# Designing a minibinder against ClpS

The target is ClpS, the ATP-dependent Clp protease adapter protein, from an unclassified Pseudoalteromonas: MSGLKQADEIDTVRDSEKQKLQPPRKYQVILNNDDFTPMDFVVEVLIQFFNMNSDQAAEIMLKVHYDGKAICGIYSADIAQTRVEQVNKYARDNEHPLLCQCEQV

The starting design is a minibinder of 65 residues: NENLEFARRFKKHPIDPKEFLELLKLFKKDPEKGKEYLKEQGDEEKAELREEFIEIVLRAEKRLQ

Backbone model:
């Protein structure tokens, strides 16, 4: 249960945050299913790059298989793009076709 | 290939994520009790799928430690 202690506060919008840090636009980072990337590699990616524990990673991995893709996190534009680039590079460095993408929420 | 076969088995034997998380906790605590619990469910193919997926998750977690 502590792994679900609302680390994803992005789904809780607070209109009282009038800060100059960034615009309110958010991007979701998506991991796509494919037929060749080993599932244990996908779990590793979820833990290493998206700060998931094994429980969260297993849940997302199941979603990827059932739905063909899953949202792994929601971030500002710069952070989302960086995560996408890191994951795709890591996958290619290990010779896997795993595809990570981001899109505006 | 193995990933395609797993995808087909997942569709045939859907795994509720919350139920799976409880199974994962049980296997971490006592693997033999986890196996006995799955055997008692009476669906050998479903039990094999869950156990294989548990092993995949645990293997990945171990490699990162």
């Amino acid at each position: 249960m502590s792994g679900l202690k609302q680390a994803d506060e992005i789904d809780t919008v607070r209109d009282s945050e009038k800060q100059k840090l960034q615009p309110p636009r958010k991007y979701q980072v998506i991991l796509n299913n494919d037929d060749f990337t080993p599932m244990d590699f996908v779990v590793e990616v979820l833990i290493q790059f998206f700060n998931m524990n094994s429980d969260q990673a297993a849940e997302i991995m199941l979603k990827v298989h059932y739905d063909g893709k899953a949202i792994c996190g929601i971030y500002s534009a710069d952070i989302a793009q960086t995560r996408v680039e890191q994951v795709n590079k890591y996958a290619r460095d290990n010779e896997h076709p795993l595809l990570c993408q981001c899109e505006q929420v | 290939n193995e990933n395609l076969e797993f995808a087909r088995r997942f569709k045939k034997h859907p795994i509720d994520p919350k139920e799976f998380l409880e199974l994962l906790k049980l296997f971490k605590k006592d693997p033999e009790k986890g196996k006995e619990y799955l055997k008692e469910q009476g669906d050998e193919e479903k039990a094999e799928l869950r156990e294989e997926f548990i092993e995949i998750v645990l293997r990945a977690e171990k490699r990162l430690q």

The site on the target comprises a loop, Asp34 to Pro38, and the helices next to it. It offers nonpolar side chains such as Met39, Met61 and Leu62, the rings of His65 and Tyr66, and acids including Asp35, Asp40, Glu44, Asp55 and Glu59. The structures here are computed, and each binding outcome is a prediction from a modelled interface, not a measurement.

1. Binder Phe10, in the first helix, rests against target Met39, Leu62, His65 and Tyr66. Is p.Phe10Leu an improvement over the starting design? Yes, a large predicted improvement, and it becomes the best design so far. Leucine keeps those partners except Leu62 and adds a backbone hydrogen bond to target Tyr66. The smaller side chain may let the main chain settle within bonding distance.

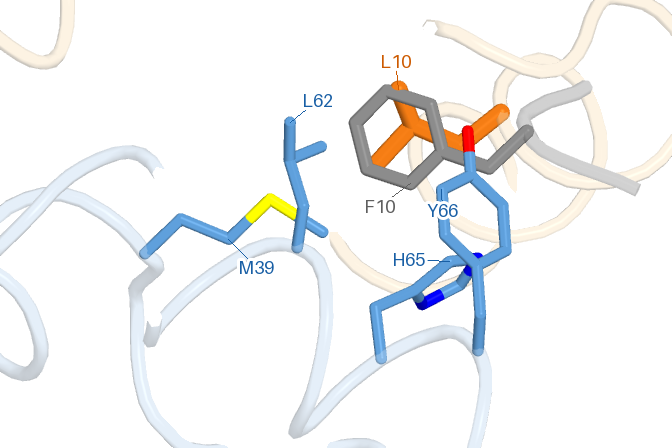
Close-up of p.Phe10Leu, with the old side chain in gray, the new one in orange, and target Met39, Leu62, His65 and Tyr66 in blue. Dashes in these pictures mark polar contacts in a single prediction; the description keeps to bonds found in a majority of the models.

2. Binder Leu10 now lies against target Met39, His65 and Tyr66. What is the expected effect of p.Leu10Arg? It is expected to diminish binding greatly, so leucine stays. The binder cannot be placed reliably, which leaves no contacts to read, but a long, charged side chain plausibly suits this largely nonpolar patch poorly.

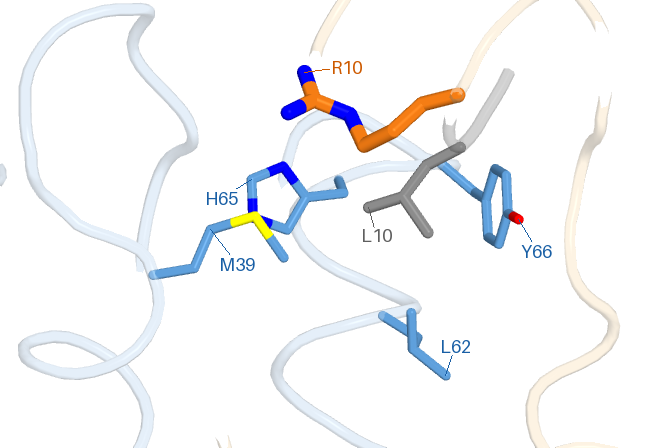
The p.Leu10Arg change beside target Met39, Leu62, His65 and Tyr66.

3. Early in the first helix, binder Asn3 hydrogen-bonds to the backbone of target Asp35 and Thr37. Does p.Asn3Gly affect binding? It seems to: predicted binding weakens sharply, and the change is dropped. Glycine makes no lasting contact with the target, presumably because the hold on the loop depends on the amide side chain.

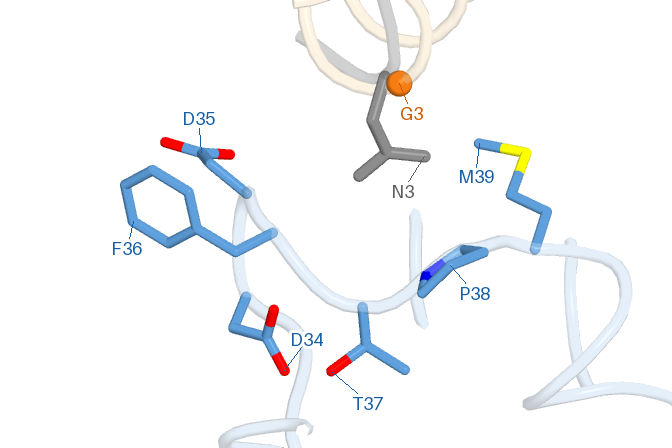
The p.Asn3Gly change beside target residues Asp34 to Met39.

4. In the fourth helix, binder Arg59 forms a salt bridge with target Asp40. Would p.Arg59Trp be a step backward? Yes, modelled binding worsens greatly, and arginine stays. Tryptophan leans on the same aspartate, but a neutral ring probably cannot replace the attraction between opposite charges.

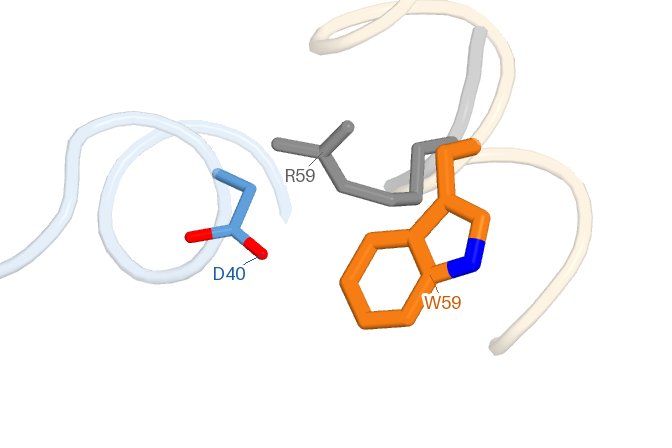
The p.Arg59Trp change beside target Asp40.

5. On the same helix, binder Glu61 sits against target Ser54 and hydrogen-bonds to it. What happens to binding with p.Glu61Arg? It is predicted to go down, so glutamate remains. Arginine only grazes target Ile47 and Ser54. The likely cost is the hydrogen bond, which a carboxylate can accept and an arginine side chain cannot.

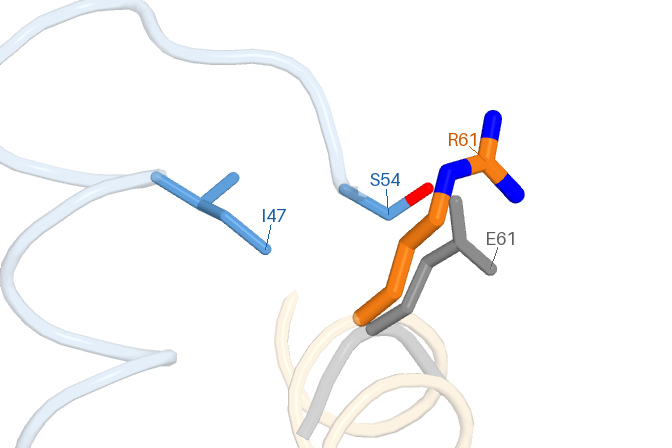
The p.Glu61Arg change beside target Ile47 and Ser54.

6. Return to binder Asn3 and its bonds to the backbone of target Asp35 and Thr37. Is p.Asn3Asp an improvement over the best design so far? No, it is a predicted step backward and is set aside. Aspartate touches target Pro38 but makes neither bond. Though shaped like asparagine, it lacks the amide's hydrogen-bond donor and brings negative charge to an acidic loop; either could explain the loss.

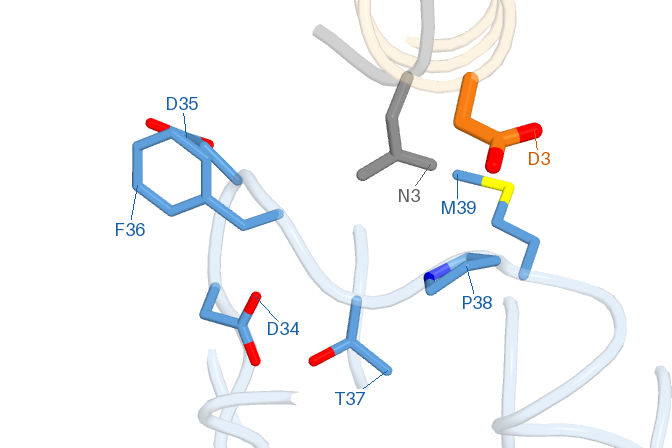
The p.Asn3Asp change beside target residues Asp34 to Met39.

7. Near the end of the fourth helix, binder Arg63 also forms a salt bridge with target Asp40. What should we expect from p.Arg63Tyr? Binding is expected to fall steeply, so arginine is kept. Tyrosine finds no stable partner, and binder Ala60 loses contact with target Asp40 too. This acidic patch again appears to favor a positive charge.

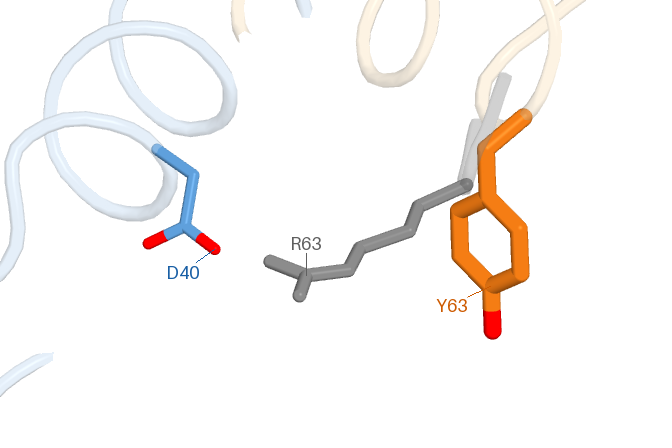
The p.Arg63Tyr change beside target Asp40.

8. In the second helix, binder Leu21 lies against target Asp55. Does p.Leu21Glu make a difference? It seems to: predicted binding improves greatly, and this becomes the best design so far. Glutamate still touches target Asp55, putting like charges close together. Binder Asn3 gains packing with target Asp35, and binder Leu24 with target Ser54, while some packing on target Met39, Ala58 and Leu62 is lost. The binder may shift a little, but these contacts do not explain so large a gain.

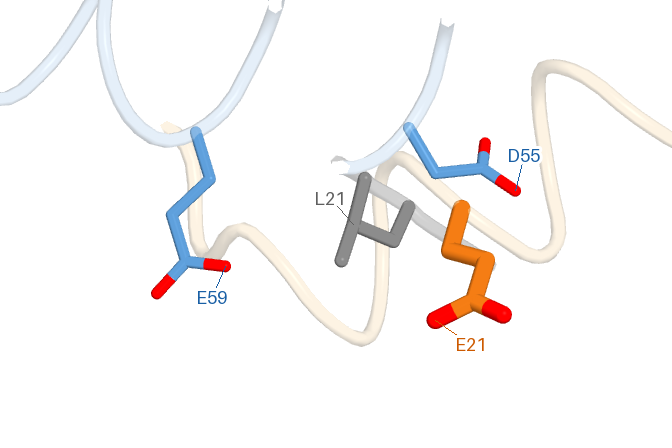
The p.Leu21Glu change beside target Asp55 and Glu59.

9. Binder Ile15, in a loop, touches target Leu62 and makes a backbone hydrogen bond to target Tyr66. Would p.Ile15Phe set the binder back? Yes, computed binding is much worse, and isoleucine stays. Phenylalanine preserves both interactions, but binder Leu24 and Lys28 lose their hold on target Ser54. Perhaps making room for the ring displaces the second helix.

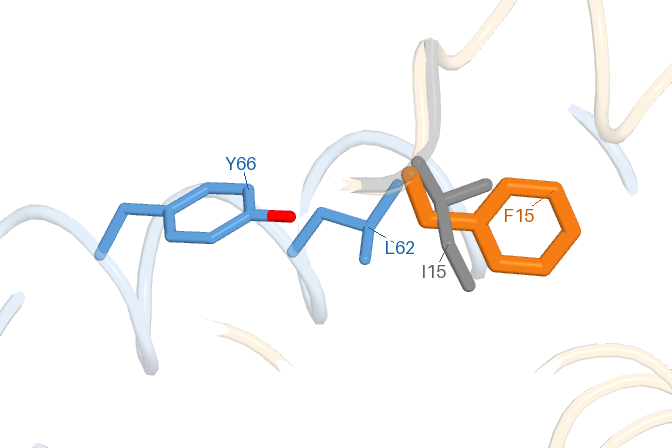
The p.Ile15Phe change beside target Leu62 and Tyr66.

10. Binder Arg59 still pairs its charge with target Asp40. What happens to binding with p.Arg59His? It is predicted to decline, and the change is not kept. Histidine touches the aspartate and hydrogen-bonds to it, but the salt bridge is gone. As with tryptophan, a largely uncharged ring seems an inadequate substitute.

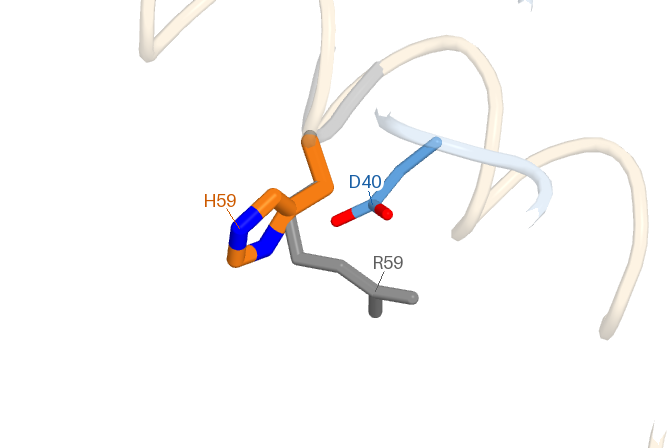
The p.Arg59His change beside target Asp40.

11. Binder Lys11, in the first helix, only brushes target Tyr66. Does p.Lys11Ile improve on the best design so far? No, the prediction is a long step backward, so lysine remains. Isoleucine has no persistent contact with the target, and losing so faint a touch does not account for the size of the drop.

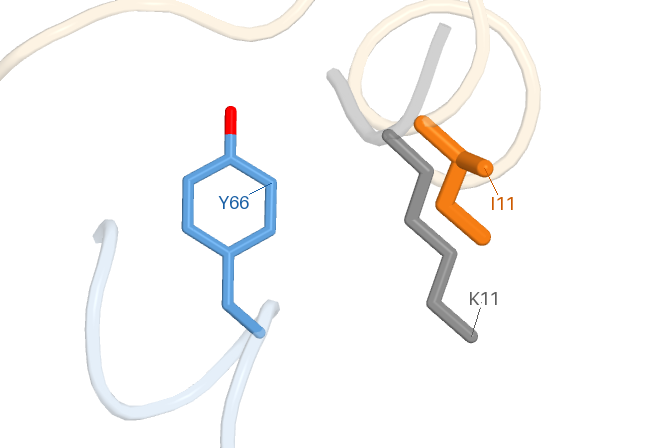
The p.Lys11Ile change beside target Tyr66.

12. With Glu21 in the binder, its Asn3 rests against target Asp35 as well as bonding to the loop's backbone. What is the expected effect of p.Asn3Gly in this setting? It is expected to diminish binding, and asparagine stays. Glycine merely skims target Met39, and binder Asn1 loses its bond to the backbone of target Asp35. The penalty is milder than before, but again suggests that the amide anchors this end of the binder.

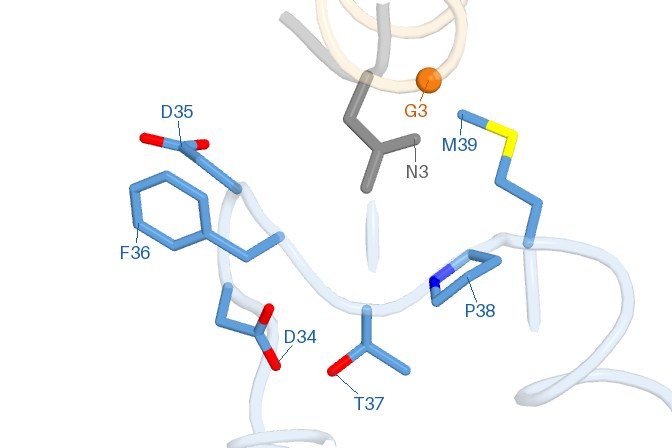
The p.Asn3Gly change beside target residues Asp34 to Met39.

13. Binder Ile56, in the fourth helix, sits against target Met39 and Asp40. Does p.Ile56Arg alter binding? It seems to: modelled binding weakens greatly, and the change is discarded. Arginine touches the same residues without forming a salt bridge. Binder Pro17 and Phe20 gain packing on target Leu62, while binder Asn3 lets go of target Asp35. A compact nonpolar side chain may seat the binder better here, even with an acid nearby.

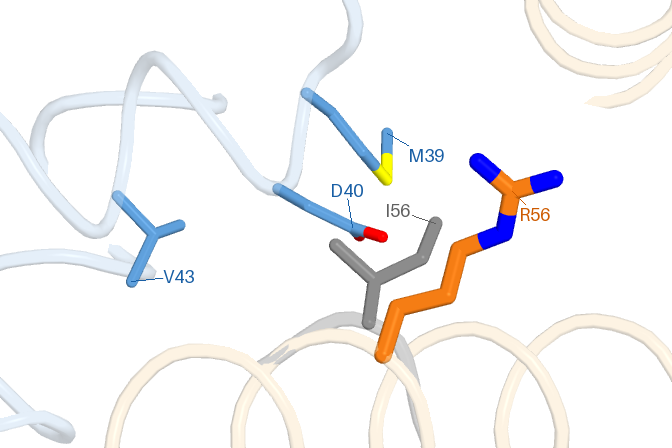
The p.Ile56Arg change beside target Met39, Asp40 and Val43.

14. Binder Leu10 currently contacts target Leu62, His65 and Tyr66, with a backbone hydrogen bond to the tyrosine. Would p.Leu10Ala be a step backward? Yes, predicted binding worsens sharply, so leucine is retained. Alanine reaches only target Leu62, and binder Asn1 and Asn3 lose their bonds to target Asp35. Taken with phenylalanine and arginine, this suggests that the position needs a nonpolar side chain of intermediate size.

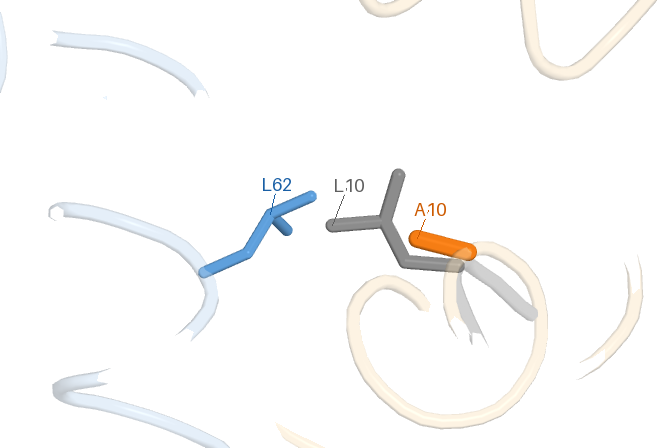
The p.Leu10Ala change beside target Leu62, with the old binder laid onto the new pose.

15. Binder Leu24, in the second helix, leans on target Ser54. What becomes of binding with p.Leu24Ser? It is predicted to go down, and leucine stays. Serine makes only glancing contact with target Asp55, although binder Val57 gains packing on target Val43. Serine is probably too short to fill the space that leucine occupies.

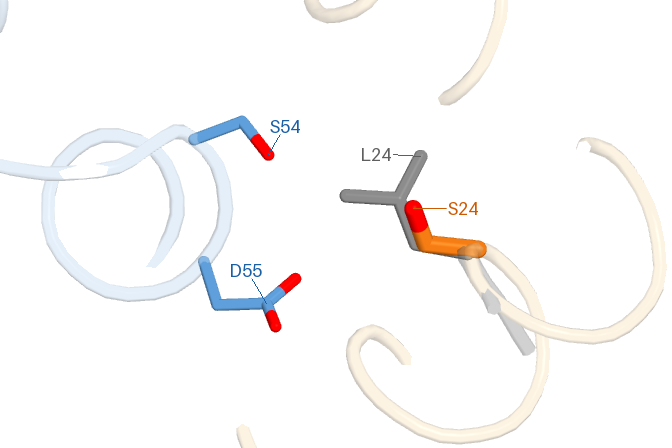
The p.Leu24Ser change beside target Ser54 and Asp55.

16. Binder Phe53, in the fourth helix, presses against target Ala58, Met61 and Leu62. Is p.Phe53Met an improvement over the best design so far? Yes, a predicted improvement, and it is carried forward. Methionine lies against target Met39 and Met61. Binder Asn3, Leu10 and Pro17 gain packing on target Phe36, Met39 and Leu62 respectively, and binder Glu21 no longer has its charge close to target Asp55, though binder Phe6 and Leu24 lose some packing. A flexible nonpolar chain may fit this surface better than a rigid ring.

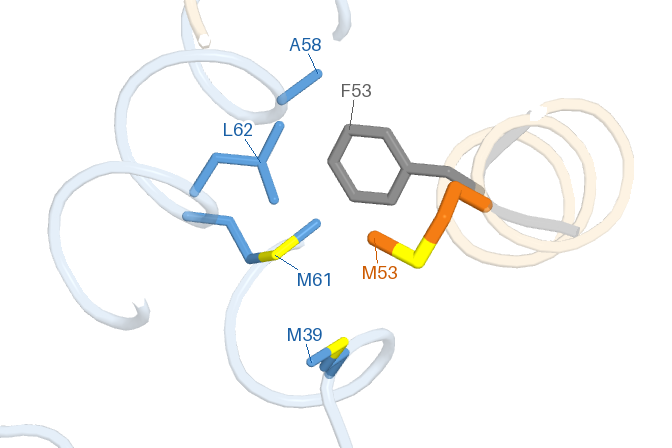
The p.Phe53Met change beside target Met39, Ala58, Met61 and Leu62.

The best design overall is p.Phe10Leu + p.Leu21Glu + p.Phe53Met, predicted to bind far better than the starting design: NENLEFARRLKKHPIDPKEFEELLKLFKKDPEKGKEYLKEQGDEEKAELREEMIEIVLRAEKRLQ

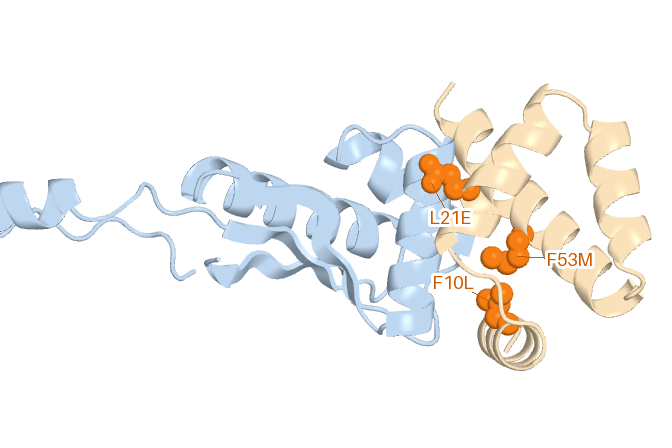
The whole final complex, with the target in pale blue, the binder in pale orange, and side chains that differ from the start as orange spheres.

So what does this target want from a binder? Against its nonpolar surface, the predictions favor medium-sized nonpolar side chains: binder Leu10, Ile15, Met53 and Ile56. Around that surface they favor specific polar partners: binder Asn3 for the backbone of the target loop, binder Arg59 and Arg63 for target Asp40, and binder Glu61 for target Ser54. They also prefer the binder's Leu24 to serine and, for reasons the contacts leave unclear, its Glu21 to leucine and its Lys11 to isoleucine.

What should a binder avoid? The predictions disfavor phenylalanine at its positions 10, 15 and 53, arginine at 10, 56 and 61, alanine at 10, and glycine or aspartate at 3. They also disfavor giving up the salt bridges at 59 and 63 for aromatic rings, even a ring that still touches the target.